Student: The target is a bacterial DUF1330 domain-containing protein: MSVYCIGRLTIRDPSWLEEYGPPTQDLVEKHGGRYLVRGGAMEQREGEGPLPDSMVMLEFPTKEQAIAWHEDPDYAPLRALRDSGSSLDFVLVEGTD

The starting nanobody, numbered sequentially along its chain, is: QVQLVESGGGSVQAGGSLRLSCAASGNTLSVGVYGWFRQAPGKEREGVAALLTFINKPYYADSVKGRFTVSLDNAKNTVYLQMNSLKPEDTALYYCAARFYLREDDMLDASKYKYWGQGTQVTVSA

The two are predicted to dock like this:
């Protein structure tokens, strides 16, 4: 059963993206995941709450792989780098397949 | 790794509109910034507009602000430049360019871009 990681970012300063992006993509792929969404235009179709500055969505084949990625020691410094310029709300949700 | 192909150029009278398209293919996950540049005969290539895709934030040269709009269709991997209220001074060969990331101060600096299209001609007559 696939697992989806859904993130909503508030970005104070995007300068961290250059050093964060490529290594994080490599770590996601190392653990069998892939990006389904990595930023882009958002269109609010319902609701009146504020949109985040950016959204990300990852897919992993299993929950264990998603957690292994998130807890990979190599990800810790990248998480700290992301946090230096942004705030993230990040959830894992199991798919229906 | 990334190929860019522009289209949509042509001839138009002053005050008219054109929409340029830039179709990206290949490893498009390695792209985070798209830029539009132009070069008139005898002049240096200059930045026109750019889009930092991760936060969907556009950047414009002062000379086109309010007249041009950059946007991205993620599903088609195609970036657009909508050009309104065109002037003879906008006549140039227009190029699409791309890079993974650029600082805000570098968004309109052609020397910082990695991937380039072949260009599409825009001609604006008085």
């Amino acid at each position: 059963m696939s697992v989806y990681c859904i993130g909503r970012l508030t970005i104070r300063d995007p300068s961290w993206l250059e050093e964060y992006g490529p290594p994080t993509q490599d770590l996601v792929e190392k653990h069998g995941g892939r990006y389904l969404v990595r930023g882009g235009a958002m269109e609010q179709r319902e609701g009146e709450g504020p949109l985040p500055d950016s959204m990300v969505m990852l897919e992993f084949p299993t929950k264990e792989q998603a957690i292994a990625w998130h807890e990979d020691p190599d990800y810790a410094p990248l998480r700290a780098l992301r946090d230096s310029g942004s705030s993230l709300d990040f959830v894992l949700v199991e798919g229906t397949d | 790794q990334v190929q860019l192909v522009e289209s949509g150029g042509g001839s138009v009278q002053a005050g008219g509109s054109l929409r340029l398209s830039c179709a990206a293919s290949g490893n498009t996950l390695s792209v985070g910034v798209y830029g539009w540049f132009r070069q008139a005969p005898g002049k240096e290539r200059e930045g026109v507009a750019a889009l930092l895709t991760f936060i969907n934030k556009p950047y414009y040269a002062d000379s086109v602000k309010g007249r041009f709009t950059v946007s991205l269709d993620n599903a088609k991997n195609t970036v657009y430049l909508q050009m309104n209220s065109l002037k003879p001074e906008d006549t140039a060969l227009y190029y699409c360019a791309a890079r993974f990331y650029l600082r805000e101060d570098d968004m309109l600096d052609a020397s910082k871009y990695k991937y380039w299209g072949q260009g599409t001609q825009v001609t604006v007559s008085a």

Tutor: All structures and binding effects here come from computation, not measurement.

Student: Would F100I with R103D strengthen the binder's grip on the target?

Tutor: No, the predicted grip is far weaker, so the starting design remains the parent. The binder's F100, in CDR3, lies against the target's helical E18, G21 and P22, while R103 has no steady contact. The candidate has no reliable pose, so either the lost ring or the charge reversal could be responsible.

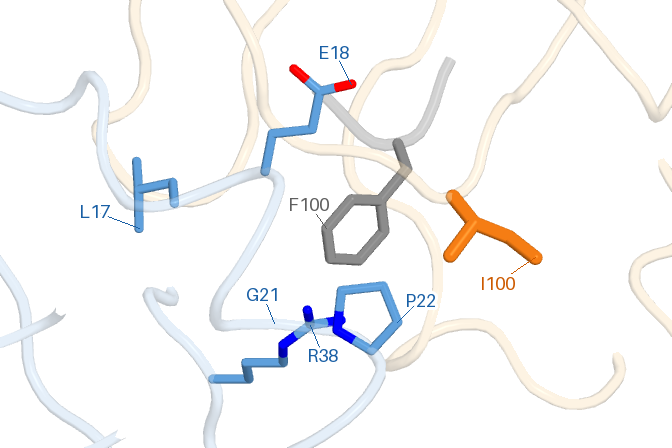
F100I beside target L17, E18, G21, P22 and R38, with the old side chain gray, the new one orange and target residues blue. The close-ups each come from a single predicted structure, whose polar contacts are dashed; the text counts only contacts that most of the models share.

Student: How does L52Y with F100M compare with the parent?

Tutor: It probably underperforms by a wide margin, and no convincing complex emerges. The binder's L52, in CDR2, rests on target P14. Tyrosine may be too bulky there, or flexible methionine may replace the F100 ring poorly.

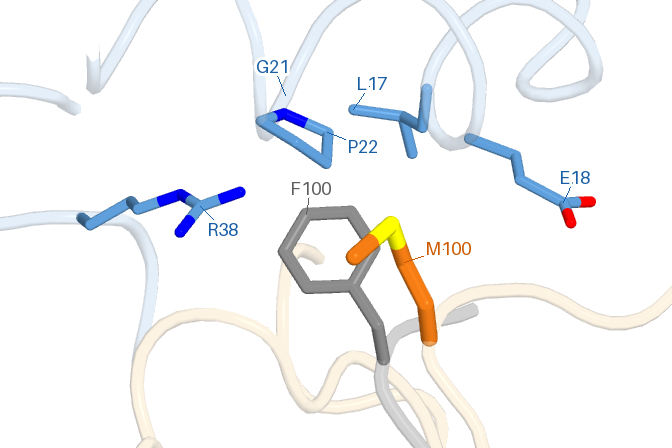
F100M with target L17, E18, G21, P22 and R38.

Student: Does G32F with R99A improve binding, or is it a liability?

Tutor: It greatly improves predicted binding and becomes the parent. G32, in CDR1, has no side chain or steady contact, whereas F32 meets target L17, G21 and R38. The ring plausibly fills vacant space between helix and strand. Nearby, binder N27 gains a hydrogen bond to target Q25, binder S30 gains one to the target's G21 backbone, and binder L29 reaches target Y35. Binder F100 loses its hold on the helix. Position 99 has no steady contact either way, but R99A could contribute indirectly.

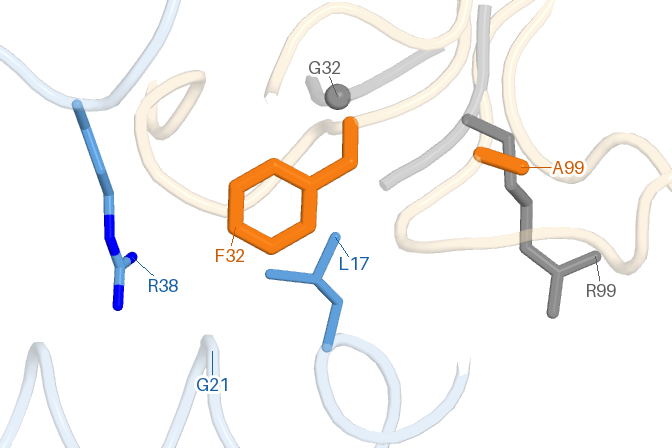
G32F and R99A with target L17, G21 and R38.

Student: Would F32Y with L102V tighten the grip?

Tutor: No, the modelled grip weakens, and the parent stays. Y32 still meets target L17, G21 and R38, but the contacts just gained by binder N27, L29 and S30 disappear, although binder V31 and F100 recover some of theirs. The added hydroxyl may shift CDR1. Position 102, in CDR3, has no steady contact before or after.

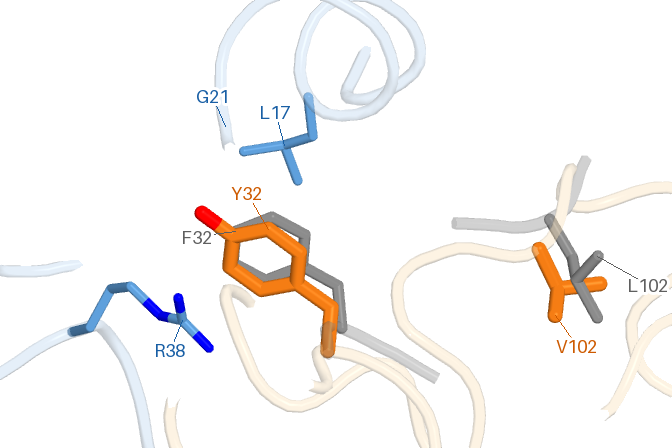
F32Y and L102V with target L17, G21 and R38.

Student: Evaluate F32W with I55L against the parent.

Tutor: It probably falls far short. W32 keeps the same target neighbors, yet those same CDR1 contacts vanish, suggesting that the larger ring displaces the loop. In CDR2, L55 keeps isoleucine's contact with target I11 and adds target D53, while binder L29 reaches target R38. These gains evidently don't compensate.

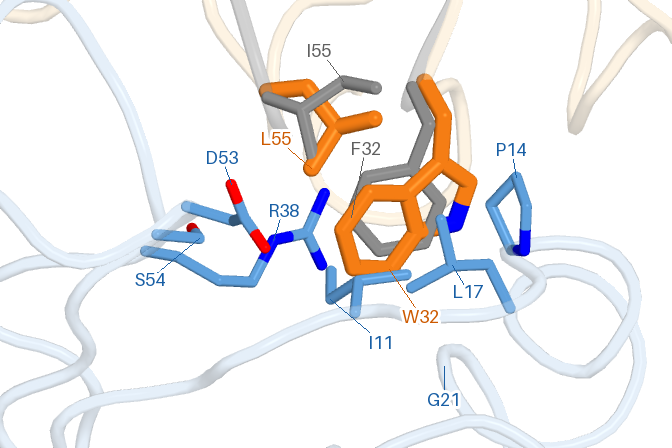
F32W and I55L with target I11, P14, L17, G21, R38, D53 and S54.

Student: Is F32L with F54P an improvement or a liability?

Tutor: A severe predicted liability, with no dependable pose. The binder's F54, in CDR2, nestles among target L9, I11, W16, L17, R38, G39, S54 and V56, and its backbone hydrogen-bonds to that serine. Proline would fill little of this largely hydrophobic pocket and would constrain the backbone. Leucine also removes the ring at 32.

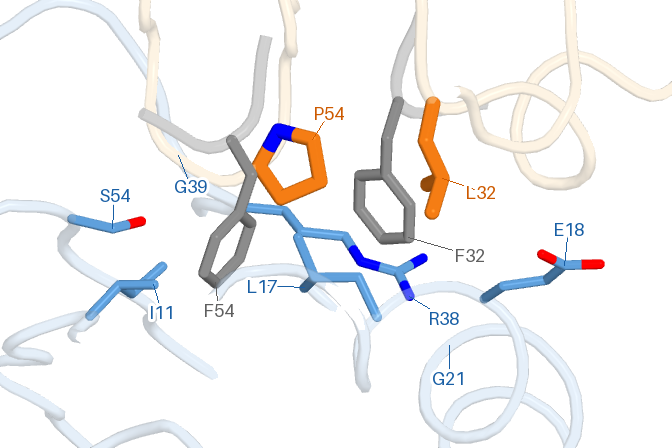
F54P and F32L with target I11, L17, E18, G21, R38, G39 and S54.

Student: Would F32Y with F54I strengthen binding?

Tutor: No, predicted binding drops sharply, and the binder can't be placed with confidence. Y32 still allows a pose when paired with L102V, so suspicion falls on F54I. Isoleucine is hydrophobic, but shorter and branched, and may not reach as deeply toward target L9 and V56.

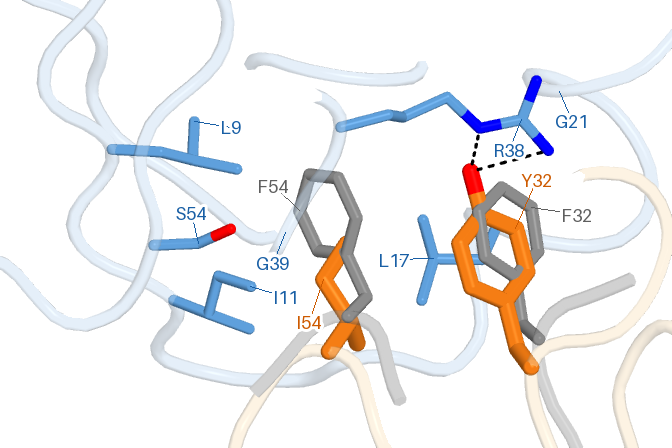
F54I and F32Y with target L9, I11, L17, G21, R38, G39 and S54.

Student: How does F32G with F54R measure up?

Tutor: It probably does far worse than the parent, and its placement is uncertain. Glycine gives up the ring against target L17, G21 and R38. Arginine would bring a positive charge into a greasy pocket beside target R38. Either could be costly.

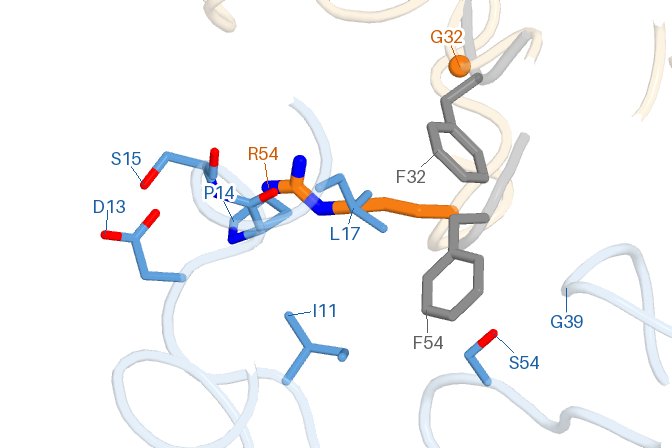
F54R and F32G, laid onto the parent's pose, with target I11, D13, P14, S15, L17, G39 and S54.

Student: Does F54A with N56H help or hurt?

Tutor: It's predicted to hurt badly, leaving no credible pose. Alanine would leave the F54 pocket mostly empty. The binder's N56, also in CDR2, sits against the target's loop at G40 and A41, where histidine might be cramped, though its effect can't be separated.

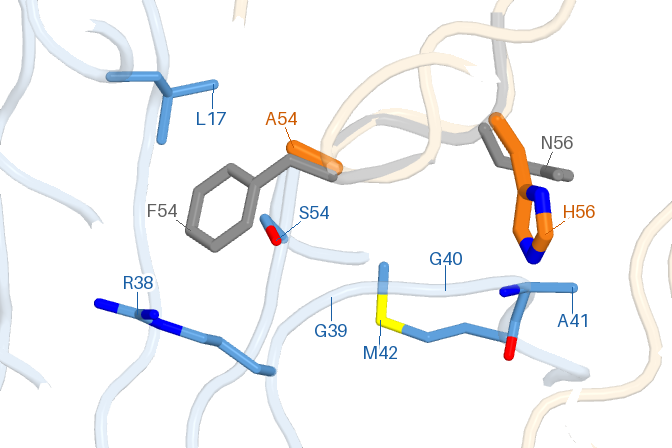
F54A and N56H, laid onto the parent's pose, with target L17, R38, G39, G40, A41, M42 and S54.

Student: Would S30T with F54I give a firmer hold?

Tutor: No, the computed hold is much weaker, without a trustworthy pose. Binder S30 touches target G21 and P22 and hydrogen-bonds to the G21 backbone, Q25 and R38. Threonine keeps the hydroxyl but adds a methyl that could crowd it. Still, F54I now fares badly with different partners, making it the likelier cause.

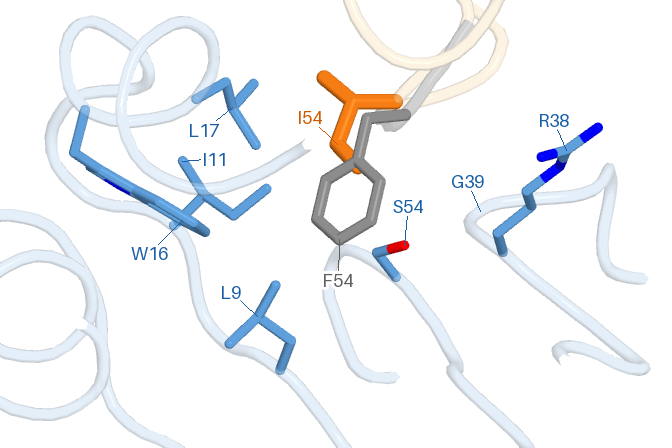
F54I with target L9, I11, W16, L17, R38, G39 and S54.

Student: Evaluate L52E with Y101N.

Tutor: It probably trails the parent by a long way, with no clear binding arrangement. Binder L52 covers target P14, and Y101, in CDR3, lies along target P14, S15, L17 and E18. A charged glutamate and a small polar asparagine would likely strip much of the nonpolar cover from this end of the helix.

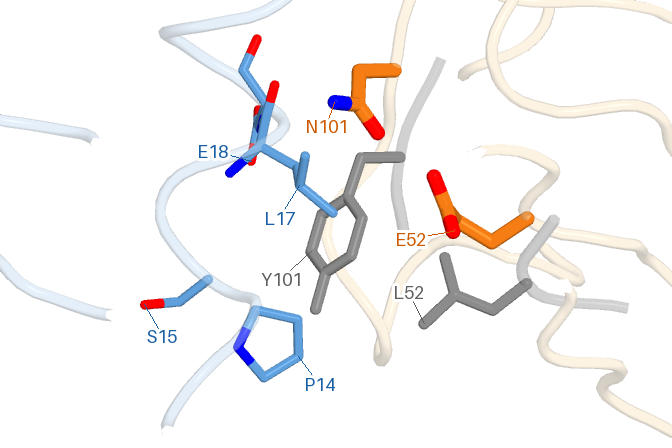
Y101N and L52E with target P14, S15, L17 and E18.

Student: Does L29Q with I55K improve binding?

Tutor: No, it's a major predicted liability, and the pose is unresolved. Binder L29 leans on target Q25 and Y35, and binder I55 on target I11. Both mutations put polar groups where hydrocarbon sat, and those may be costly to bury.

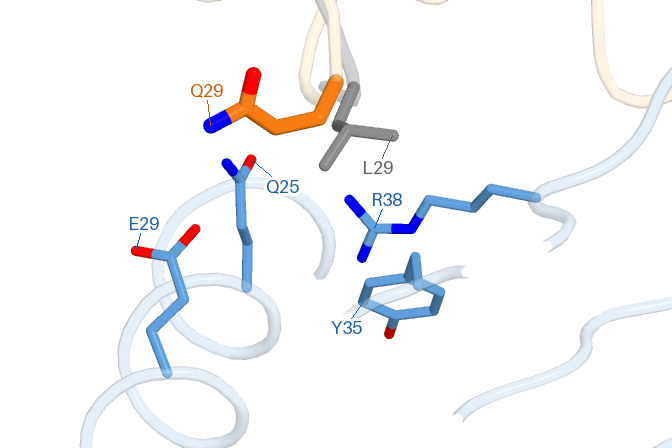
L29Q, laid onto the parent's pose, with target Q25, E29, Y35 and R38.

Student: Would F32Y with I55L strengthen the grip?

Tutor: No, it's expected to weaken it. Y32 keeps the ring's contacts, L55 touches target I11, P14 and D53, and binder L29, V31 and F100 pick up contacts. But the links from binder N27, L29 and S30 to target Q25, Y35 and G21 are lost again. Seeing this in both posed Y32 candidates points toward the tyrosine.

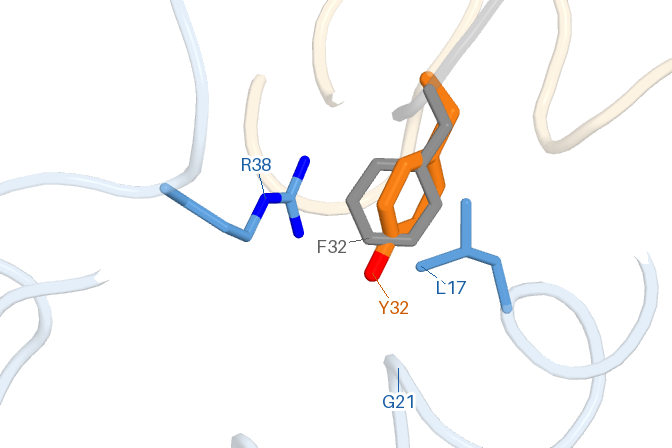
F32Y with target L17, G21 and R38.

Student: How does F32G with F100N compare?

Tutor: It probably performs far below the parent, and no pose is convincing. Binder F100 has no steady contact in this parent, so losing the F32 ring against target L17, G21 and R38 is the more direct explanation. Asparagine could also unsettle CDR3.

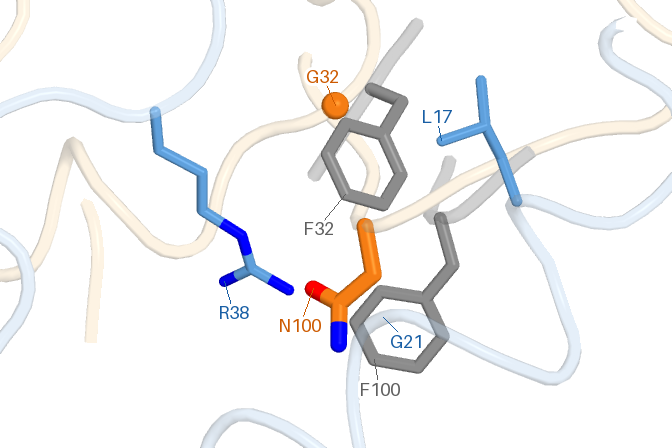
F32G and F100N with target L17, G21 and R38.

Student: Is I55L with F100I a gain or a liability?

Tutor: It improves predicted binding and becomes the parent. L55 keeps the contact with target I11, and I100 meets target E18 and P22, where F100 had lost touch. Binder S30 gives up its hydrogen bond to the target's G21 backbone. Isoleucine may fit the helix better with F32 present, though neither mutation is isolated. Both appear in earlier losing pairs, so a poor pair needn't condemn each member.

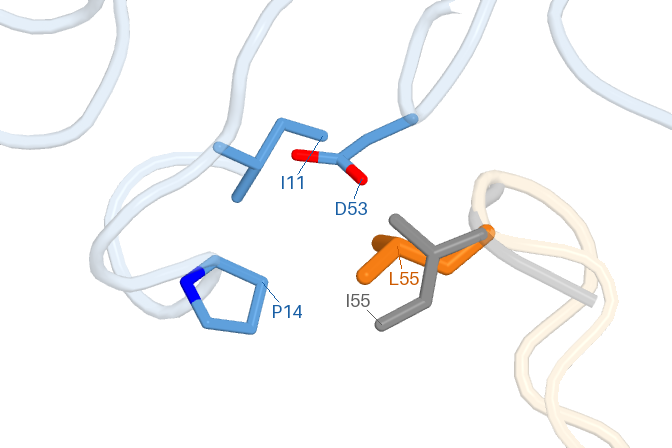
I55L with target I11, P14 and D53.

Student: Would L55V with Y101R strengthen the hold?

Tutor: No, the predicted hold weakens greatly, and there's no reliable pose. Valine may be too short to reach target I11. Arginine might seem suited to target E18, but it sacrifices the binder's Y101 ring along target P14, S15 and L17.

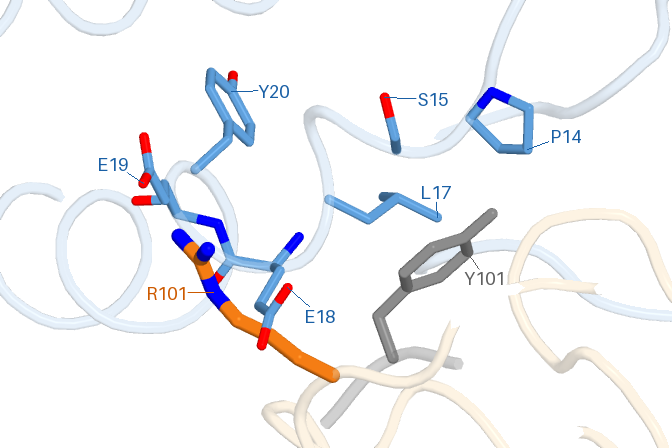
Y101R, laid onto the parent's pose, with target P14, S15, L17, E18, E19 and Y20.

Student: Which design comes out best overall?

Tutor: The one carrying G32F, R99A, I55L and F100I, with a confidently modelled interface and far better predicted binding than the start: QVQLVESGGGSVQAGGSLRLSCAASGNTLSVFVYGWFRQAPGKEREGVAALLTFLNKPYYADSVKGRFTVSLDNAKNTVYLQMNSLKPEDTALYYCAAAIYLREDDMLDASKYKYWGQGTQVTVSA

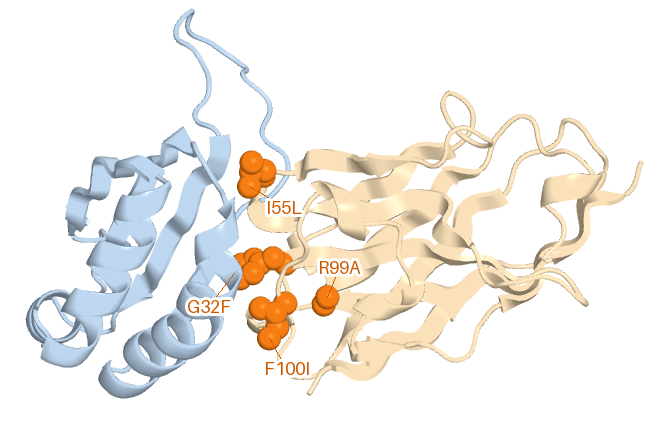
The final complex, with the target pale blue, the binder pale orange and side chains that differ from the start as orange spheres.

Student: What does this target want from a binder?

Tutor: The predictions favor phenylalanine at binder 54, in the pocket around target L9, I11, L17 and V56, and at binder 32, against target L17, G21 and R38. Along the target helix, they favor the binder's aromatic Y101 and nonpolar L52 and I100. Binder 55 suits leucine or isoleucine against target I11, and binder 29 suits leucine against target Y35.

Hydrogen bonds complete the modelled interface: binder N27 to target Q25, the binder's L29, T53 and F54 backbones to target R38, G40 and S54 respectively, and binder framework N74 to the target's G39 backbone.

The predictions argue against replacing F54, enlarging or removing the F32 ring, and putting polar or charged side chains at binder 29, 52, 55 or 101. Because the mutations come in pairs, these preferences are inferences, firmest at 32 and 54, where several replacements agree.